# Shaping a minibinder against a YecA family protein

The target is a YecA family protein from Pseudoalteromonas, or possibly one domain of it. Its binding site is mostly helical, with nonpolar patches set among acidic side chains.

Target sequence: MHDFSFTAADQLNLENYFSARKLSIDIAFLQGYLFATCIDPNGIEVDKWLKTLTNADPELDESIAFALMALHHEISEQVYETEFQLPWNGETPLEQKINWAEGFLMAATPFYEQLMSSPLADDIKQALQVSTEQLGLFALGEQQLTIYCDKIGQSLAEFQLTQAQLADEFAASYAELVEVAAVNSGLFE

The starting binder has 67 residues and meets the site with two helices: MNFDDLDGGDYSERELLLYAFAFQVAREYMDADNDIYKSRRRRRRRRQPRDYRRAYRRFRGDDGDDD

The two are predicted to dock like this:
């Protein structure tokens, strides 16, 4: 086989696998996690993230492993070779946006903290903080998002539409911003 | 980042300003030293199917050592 294509059958297999194992991981979580993994300046090896996501399942079926790798490949192509778009929008169910953000933060937090602890220029630190916070915003969860929306006088529905558009803009430039931070940090060459 | 300083105006407008700032920072640094970022992009090689199959074998602990 010459390339990895992520199919509807792959998606169904992944959903069944994680559901049967009672893991709080759905397709949205995987998409956010693998987006950040693709971008991580440490260059996370495929076998390492595969082990993390599957809790080192010694009986992992090859079809599940390759479905995960196909998803990773598709996201990597979108980030570096074509145009990346978030797999969700403002009308997507809130739980899916939350799960994407949780997956994203799980993978991004280690390199984010690593970069923020380095002697980065202040404008790079601020840009990285803002971008990471915006991409992870929905991980606050429905209760905290509702409290915030009440405070600012905006409906949660309108907030989701606005924030999803802003997240899409931040996602489109995030890999470049992380690359700028990695170079400026001096930690990765 | 301290979001407390964004209070008192249209929140969507302030978030657009934050995006413009973050985008501008990325572009200014990349434009100032374009050769470094082009070089790093060339080093970020697209993974081939065989790279994934190799990683799966590593995950399984299958062989480096056959016999």
């Amino acid at each position: 086989m010459h390339d990895f294509s992520f199919t509807a059958a792959d998606q169904l297999n992944l959903e069944n696998y994680f559901s049967a194992r009672k893991l709080s991981i759905d397709i949205a979580f995987l998409q956010g996690y693998l987006f950040a993994t693709c971008i991580d300046p440490n260059g996370i090896e495929v076998d390492k993230w595969l082990k993390t996501l599957t809790n080192a399942d010694p009986e992992l079926d090859e079809s599940i492993a390759f479905a995960l790798m196909a998803l990773h490949h598709e996201i990597s192509e979108q980030v570096y070779e074509t145009e990346f778009q978030l797999p969700w929008n403002g009308e997507t169910p809130l739980e899916q946006k939350i799960n994407w953000a949780e997956g994203f933060l799980m993978a991004a937090t280690p390199f984010y903290e690593q970069l923020m602890s380095s002697p980065l220029a202040d404008d790079i630190k601020q840009a990285l903080q803002v971008s990471t916070e915006q991409l992870g915003l929905f991980a606050l969860g429905e209760q905290q998002l509702t409290i915030y929306c009440d405070k600012i006088g905006q409906s949660l529905a309108e907030f989701q539409l606005t924030q999803a558009q802003l997240a899409d803009e931040f996602a489109a430039s995030y890999a470049e911003l992380v690359e700028v931070a990695a170079v400026n940090s001096g930690l990765f060459e | 980042m301290n979001f407390d300083d964004l209070d008192g105006g249209d929140y969507s407008e302030r978030e657009l300003l934050l995006y413009a700032f973050a985008f501008q920072v990325a572009r200014e640094y990349m434009d100032a030293d374009n050769d470094i970022y082009k070089s790093r992009r060339r080093r970020r090689r697209r993974r081939q199917p065989r790279d994934y199959r190799r990683a799966y074998r590593r995950f399984r602990g299958d062989d480096g050592d056959d016999d």

All structures and outcomes here come from computational prediction, not measurement. Each step is compared with the baseline, the best design so far, and its substitutions are kept only if it comes out ahead.

## The first helix and its partner helix

Q: What does Ala22Val do in the middle of the binder's first helix?

A: Predicted binding is improved, and Val22 joins the baseline. Alanine touches only target Ala127, while valine also reaches Val130 and Ser131, probably filling spare room.

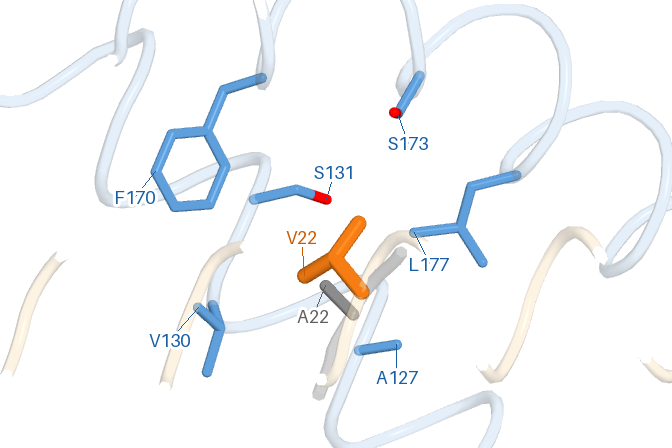
Ala22Val near target Ala127, Val130 and Ser131, with the old side chain gray, the new one orange and target residues blue. Each close-up shows one of several predicted models, with close polar atoms joined by dashes; the discussion ignores those that don't recur across predictions.

Q: How does Tyr19Phe/Tyr29Phe/Arg44His, spanning both helices, fare?

A: It comes out behind, with no reliable placement on the target. In the baseline, Tyr19 rests on target Glu169 and Phe170, Tyr29 hydrogen-bonds to target Asp123, and Arg44 forms a salt bridge with target Glu179. Removing hydroxyls and charge may cost polar contacts, but no single cause is isolated.

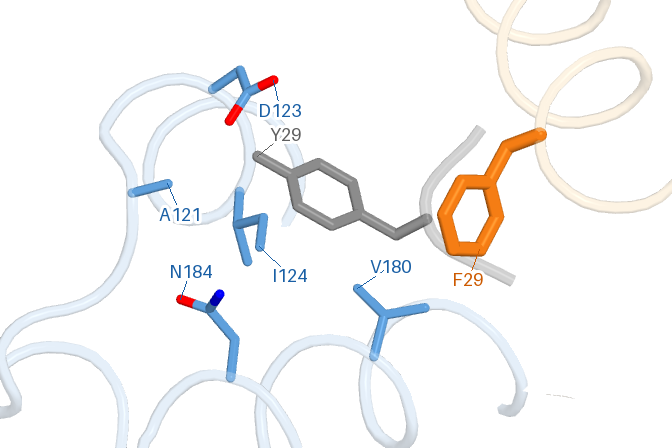
Tyr29Phe, overlaid on the earlier pose, near target Asp123, Ile124 and Val180.

Q: What about Tyr37Phe/Arg40Leu/Tyr56Met along the second helix?

A: Predicted binding is greatly reduced, and the pose is uncertain. Binder Tyr37 and Arg40 normally lie against target Glu179 and Val183, while binder Tyr56 covers the patch around target Phe66. Leucine cannot keep arginine's salt bridge to Glu179, though any of the three substitutions could be responsible.

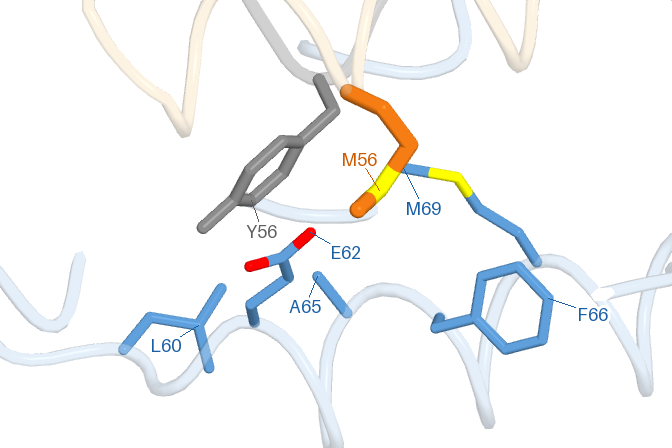
Tyr56Met beside target Glu62, Ala65, Phe66 and Met69.

Q: What follows from Tyr52Glu, in the same helix?

A: The design falls behind in the prediction and lacks a dependable pose. The tyrosine contacts target Phe4, Val46, Met69 and His73 and hydrogen-bonds to His72. A smaller, charged glutamate presumably replaces that packing poorly.

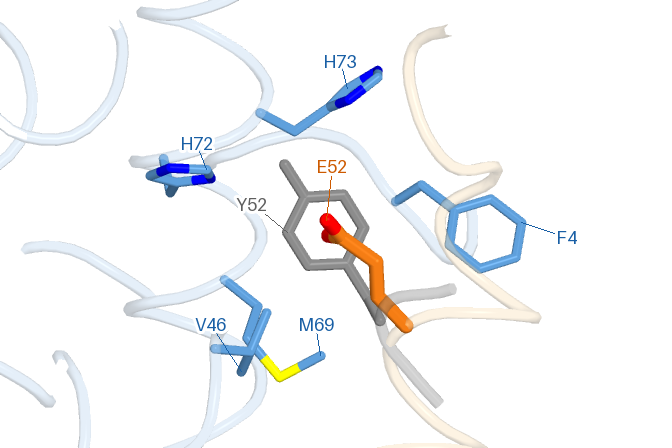
Tyr52Glu among target Phe4, Val46, Met69, His72 and His73.

Q: And Asp4Glu/Arg44Leu/Phe59Tyr, in the opening loop and second helix?

A: Predicted binding is essentially unchanged. Position 4 makes no lasting contact either way. Leu44 gives up the salt bridge to target Glu179 and hydrogen bonds to Cys38 and Tyr80, while binder Tyr59 gains hydrogen bonds to target Thr54 and the Asp57 backbone. Losses and gains may cancel.

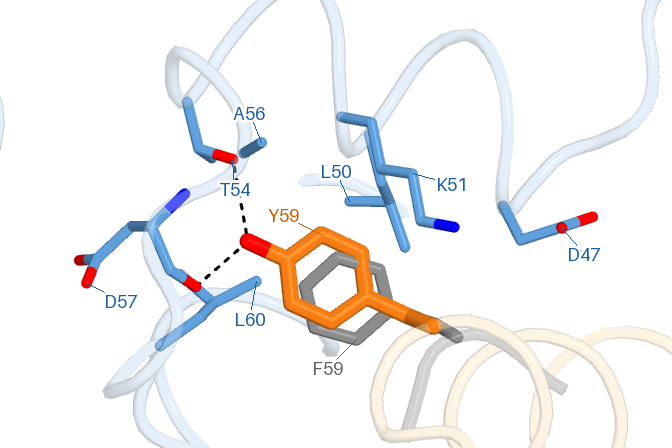
Phe59Tyr near target Leu50, Lys51, Thr54 and Asp57.

## The contact face of the first helix

Q: What is the effect of Leu16Val/Tyr19Asp/Val25Met?

A: Predicted binding is reduced, with no clear pose. In the baseline, these positions touch target Leu166, Glu169 and Ile124 respectively, among others. Aspartate beside Glu169 could be repelled, and methionine may crowd valine's space, but the effects cannot be separated.

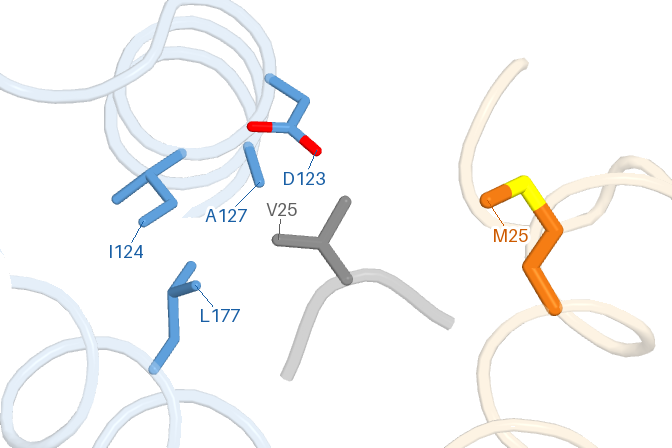
Val25Met, overlaid on the earlier pose, near target Asp123, Ile124 and Ala127.

Q: What does Tyr29Phe do alone?

A: It comes out far behind, and the binder cannot be placed with confidence. Phenylalanine keeps the ring that lies on target Ile124 and Val180 but lacks the hydroxyl that bonds to Asp123. That hydrogen bond therefore seems important.

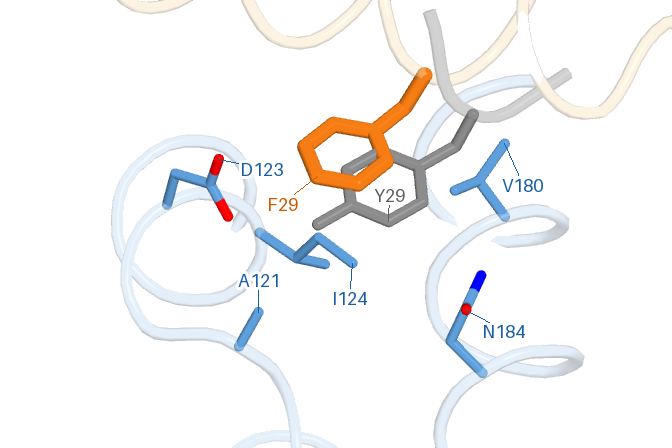
Tyr29Phe beside target Asp123, Ile124, Val180 and Asn184.

Q: How does Leu18Phe compare?

A: It trails the baseline in the prediction. Both side chains touch target Val130, so the larger ring finds no new partner, and the contacts do not explain the loss.

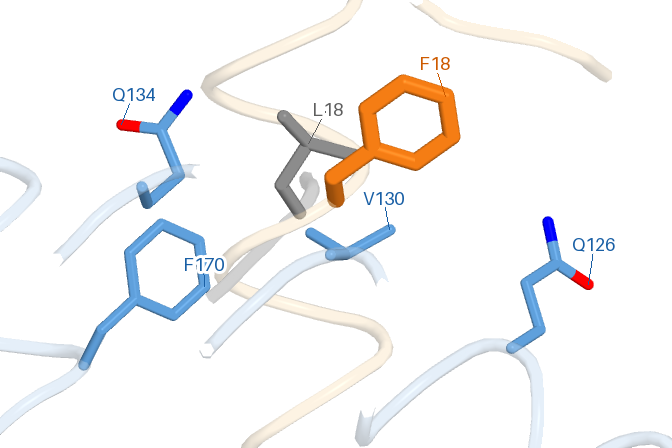
Leu18Phe near target Gln126, Val130 and Gln134.

Q: What happens with Leu16Ile/Tyr29Lys/Arg53Ser, which also involves the second helix?

A: Predicted binding drops sharply, leaving the pose in doubt. Binder Leu16 normally meets target Leu166, and binder Arg53 meets target Phe66. Lysine could in principle pair with target Asp123, but it lacks tyrosine's ring and hydroxyl. The result fits a need for Tyr29, although the other substitutions may contribute.

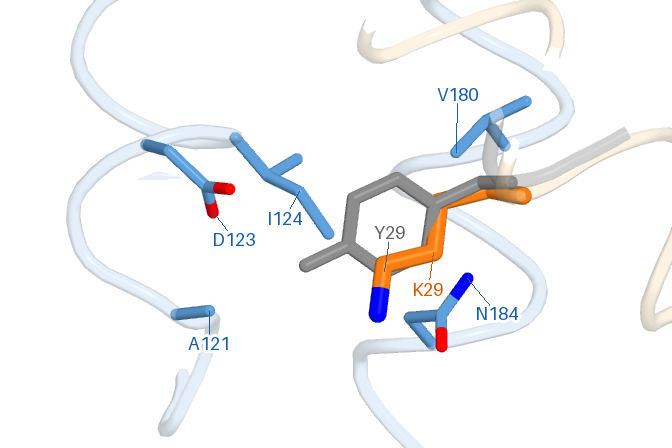
Tyr29Lys beside target Asp123, Ile124 and Val180.

## The second helix and the ends of the interface

Q: What does Arg41Val do in the second helix?

A: It comes out behind, without a trustworthy pose. Arginine lies against target Tyr80 and hydrogen-bonds to its backbone. Valine's side chain cannot make that bond and is less suited to helices, and either could matter.

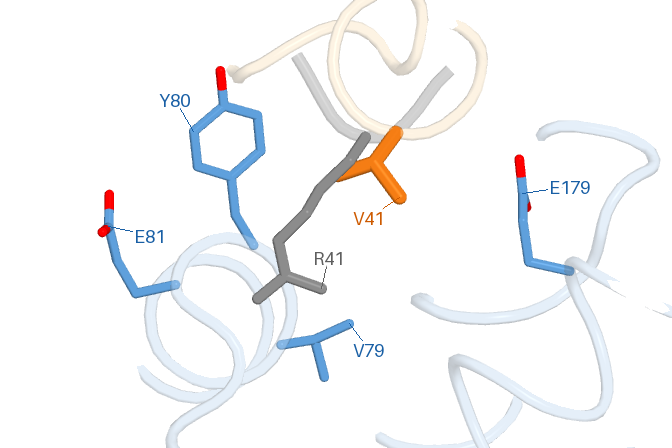
Arg41Val near target Tyr80, Glu81 and Glu179.

Q: What about Ser12Ala/Glu15Leu/Tyr52Glu, early in the first helix and late in the second?

A: This design comes out ahead in the prediction, and all three substitutions enter the baseline. Leu15 trades glutamate's hydrogen bond to target Gln163 for broader packing against Gln134, Thr162, Gln163 and Phe170. Binder Tyr11 also gains contacts, including target Phe159. Ala12 only grazes target Thr162, and binder Glu52 loses most of tyrosine's packing. Since Tyr52Glu alone falls behind, Leu15 is a plausible source of the gain, but it is not tested separately.

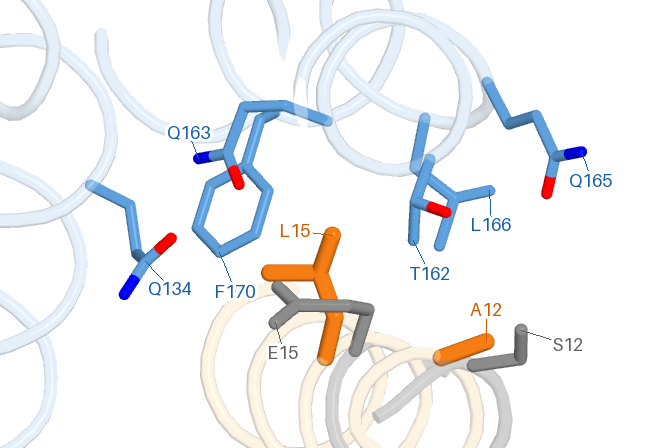
Glu15Leu and Ser12Ala near target Gln134, Thr162, Gln163 and Phe170.

Q: How does Phe59Ile fare near the end of the second helix?

A: Predicted binding is greatly improved, and Ile59 is carried forward. Phenylalanine sits against the target's charged Asp47 and Lys51, whereas isoleucine settles on Glu62, Ala65 and Phe66. Elsewhere, binder Gln48 gains a hydrogen bond to target Ser76, and binder Pro49 leaves target Phe4 and His73. The helix appears to reseat, giving position 59 a more nonpolar home.

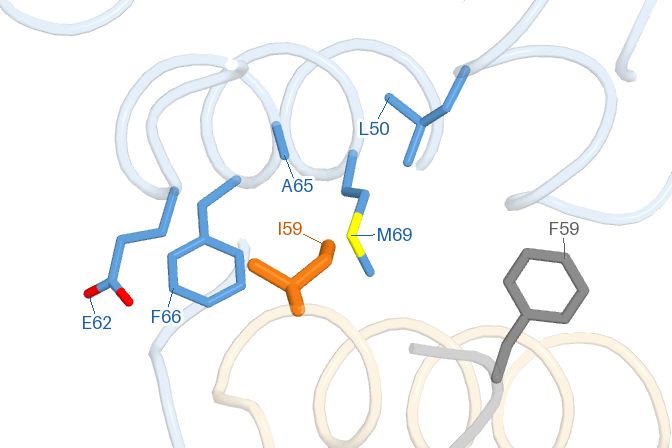
Phe59Ile, with the old binder overlaid on the new pose, near target Glu62, Ala65 and Phe66.

## Along the target's C-terminal stretch

Q: What does Tyr19Phe/Gly64Pro/Asp65Gln do to the first helix and tail?

A: The prediction is about level, so the baseline stands. Phe19 keeps contact with target Glu169 and Phe170, though not Leu166. The tail positions have no stable target partners before or after.

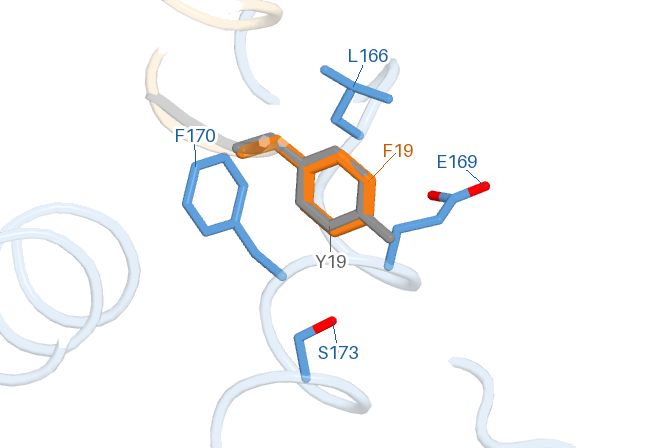
Tyr19Phe near target Leu166, Glu169 and Phe170.

Q: And Tyr19Phe/Arg44His/Asp51Gln, across both helices?

A: Predicted binding is reduced. Phe19 packs as tyrosine does. His44 still touches target Tyr80 but loses the Glu179 salt bridge. Binder Gln51 removes a like-charge pairing with target Glu45, yet loses a hydrogen bond to the Val46 backbone. These lost polar contacts are the likelier causes.

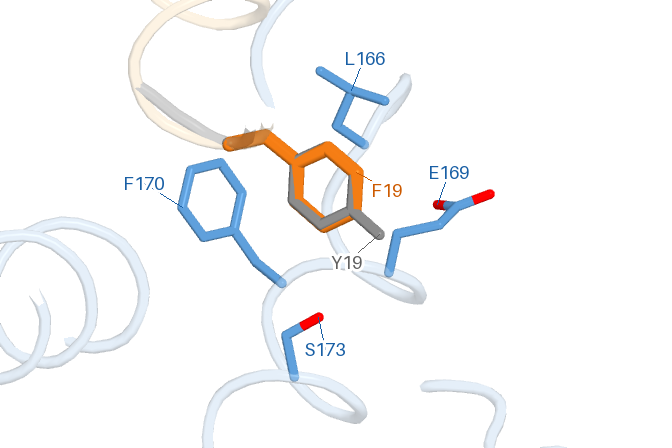
Tyr19Phe with target Leu166, Glu169, Phe170 and Ser173.

Q: What does Tyr19Phe do by itself?

A: It roughly ties in the prediction and is not kept. Either ring covers target Leu166, Glu169 and Phe170, so this hydroxyl seems dispensable. That points to the accompanying substitutions in the previous step's loss.

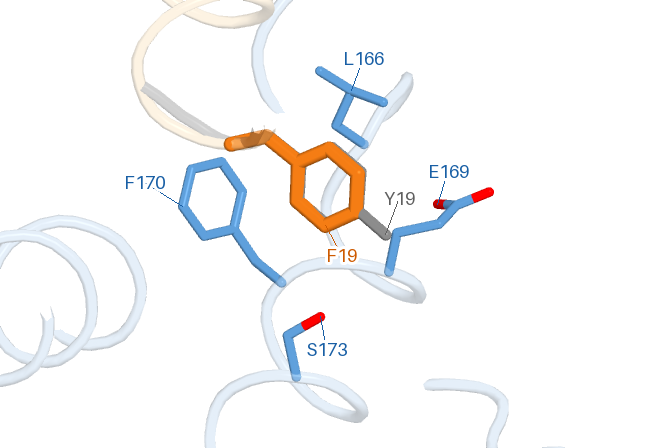
Tyr19Phe beside target Leu166, Glu169 and Phe170.

Q: What is the effect of Leu16Arg, one helical turn earlier?

A: Predicted binding is about the same, and leucine stays. Both residues contact target Leu166, perhaps because arginine's long hydrocarbon stem can stand in for leucine.

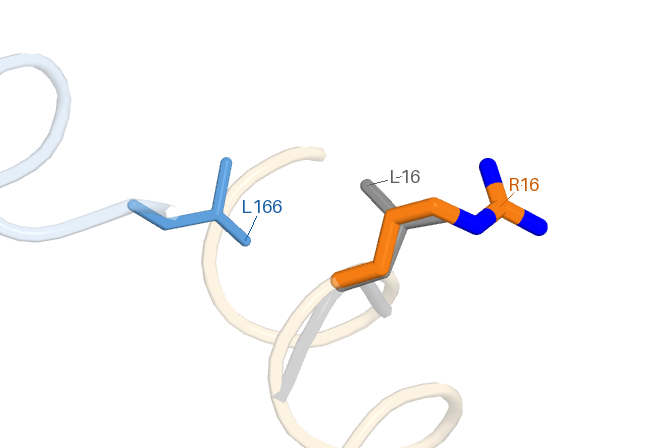
Leu16Arg beside target Leu166.

Q: How does Ala26Gly fare, further along that helix?

A: It comes out far behind in the prediction. Alanine's methyl group rests on target Leu177, while glycine only brushes Leu177 and Val180. A small cavity and a more flexible helix are both plausible costs.

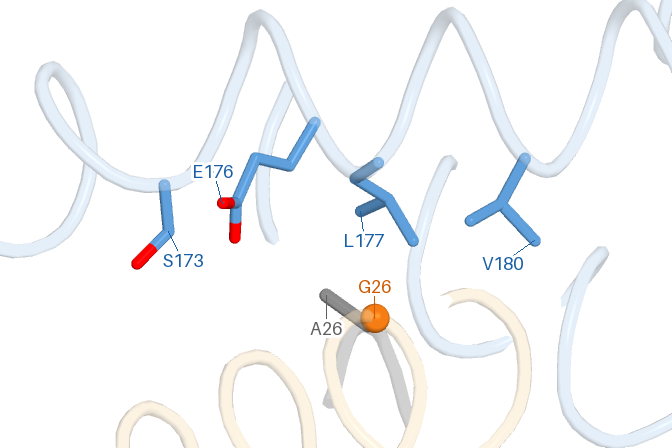
Ala26Gly near target Ser173, Glu176, Leu177 and Val180.

## The whole interface

The best design carries Ser12Ala/Glu15Leu/Ala22Val/Tyr52Glu/Phe59Ile. It comes out far ahead of the start, with a confidently predicted interface.

Final sequence: MNFDDLDGGDYAERLLLLYAFVFQVAREYMDADNDIYKSRRRRRRRRQPRDERRAYRRIRGDDGDDD

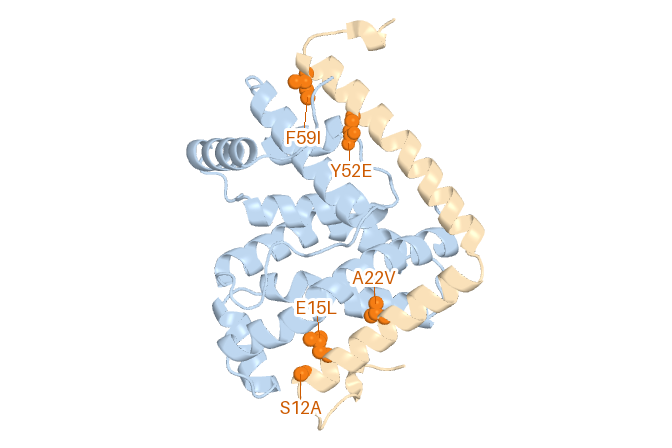
The final complex, with the target pale blue, the binder pale orange and side chains that differ from the start as orange spheres.

On the binder's first helix, the predictions favor nonpolar side chains of fitting size: valine at 22, alanine rather than glycine at 26, leucine rather than phenylalanine at 18, and probably leucine at 15. Position 29 favors tyrosine, with its hydroxyl facing target Asp123. Position 19 accepts tyrosine or phenylalanine, and 16 accepts leucine or arginine.

On the second helix, they favor isoleucine at 59, against target Ala65 and Phe66, and arginine over valine at 41. Keeping binder Arg40 and Arg44 near target Glu179 looks prudent, although the evidence comes from combined substitutions and one design without Arg44 holds level. Glu52 is carried along with no demonstrated benefit of its own.

Above all, the predictions argue against removing the binder's Tyr29 hydroxyl or Ala26 methyl, small groups whose loss carries a large computed cost.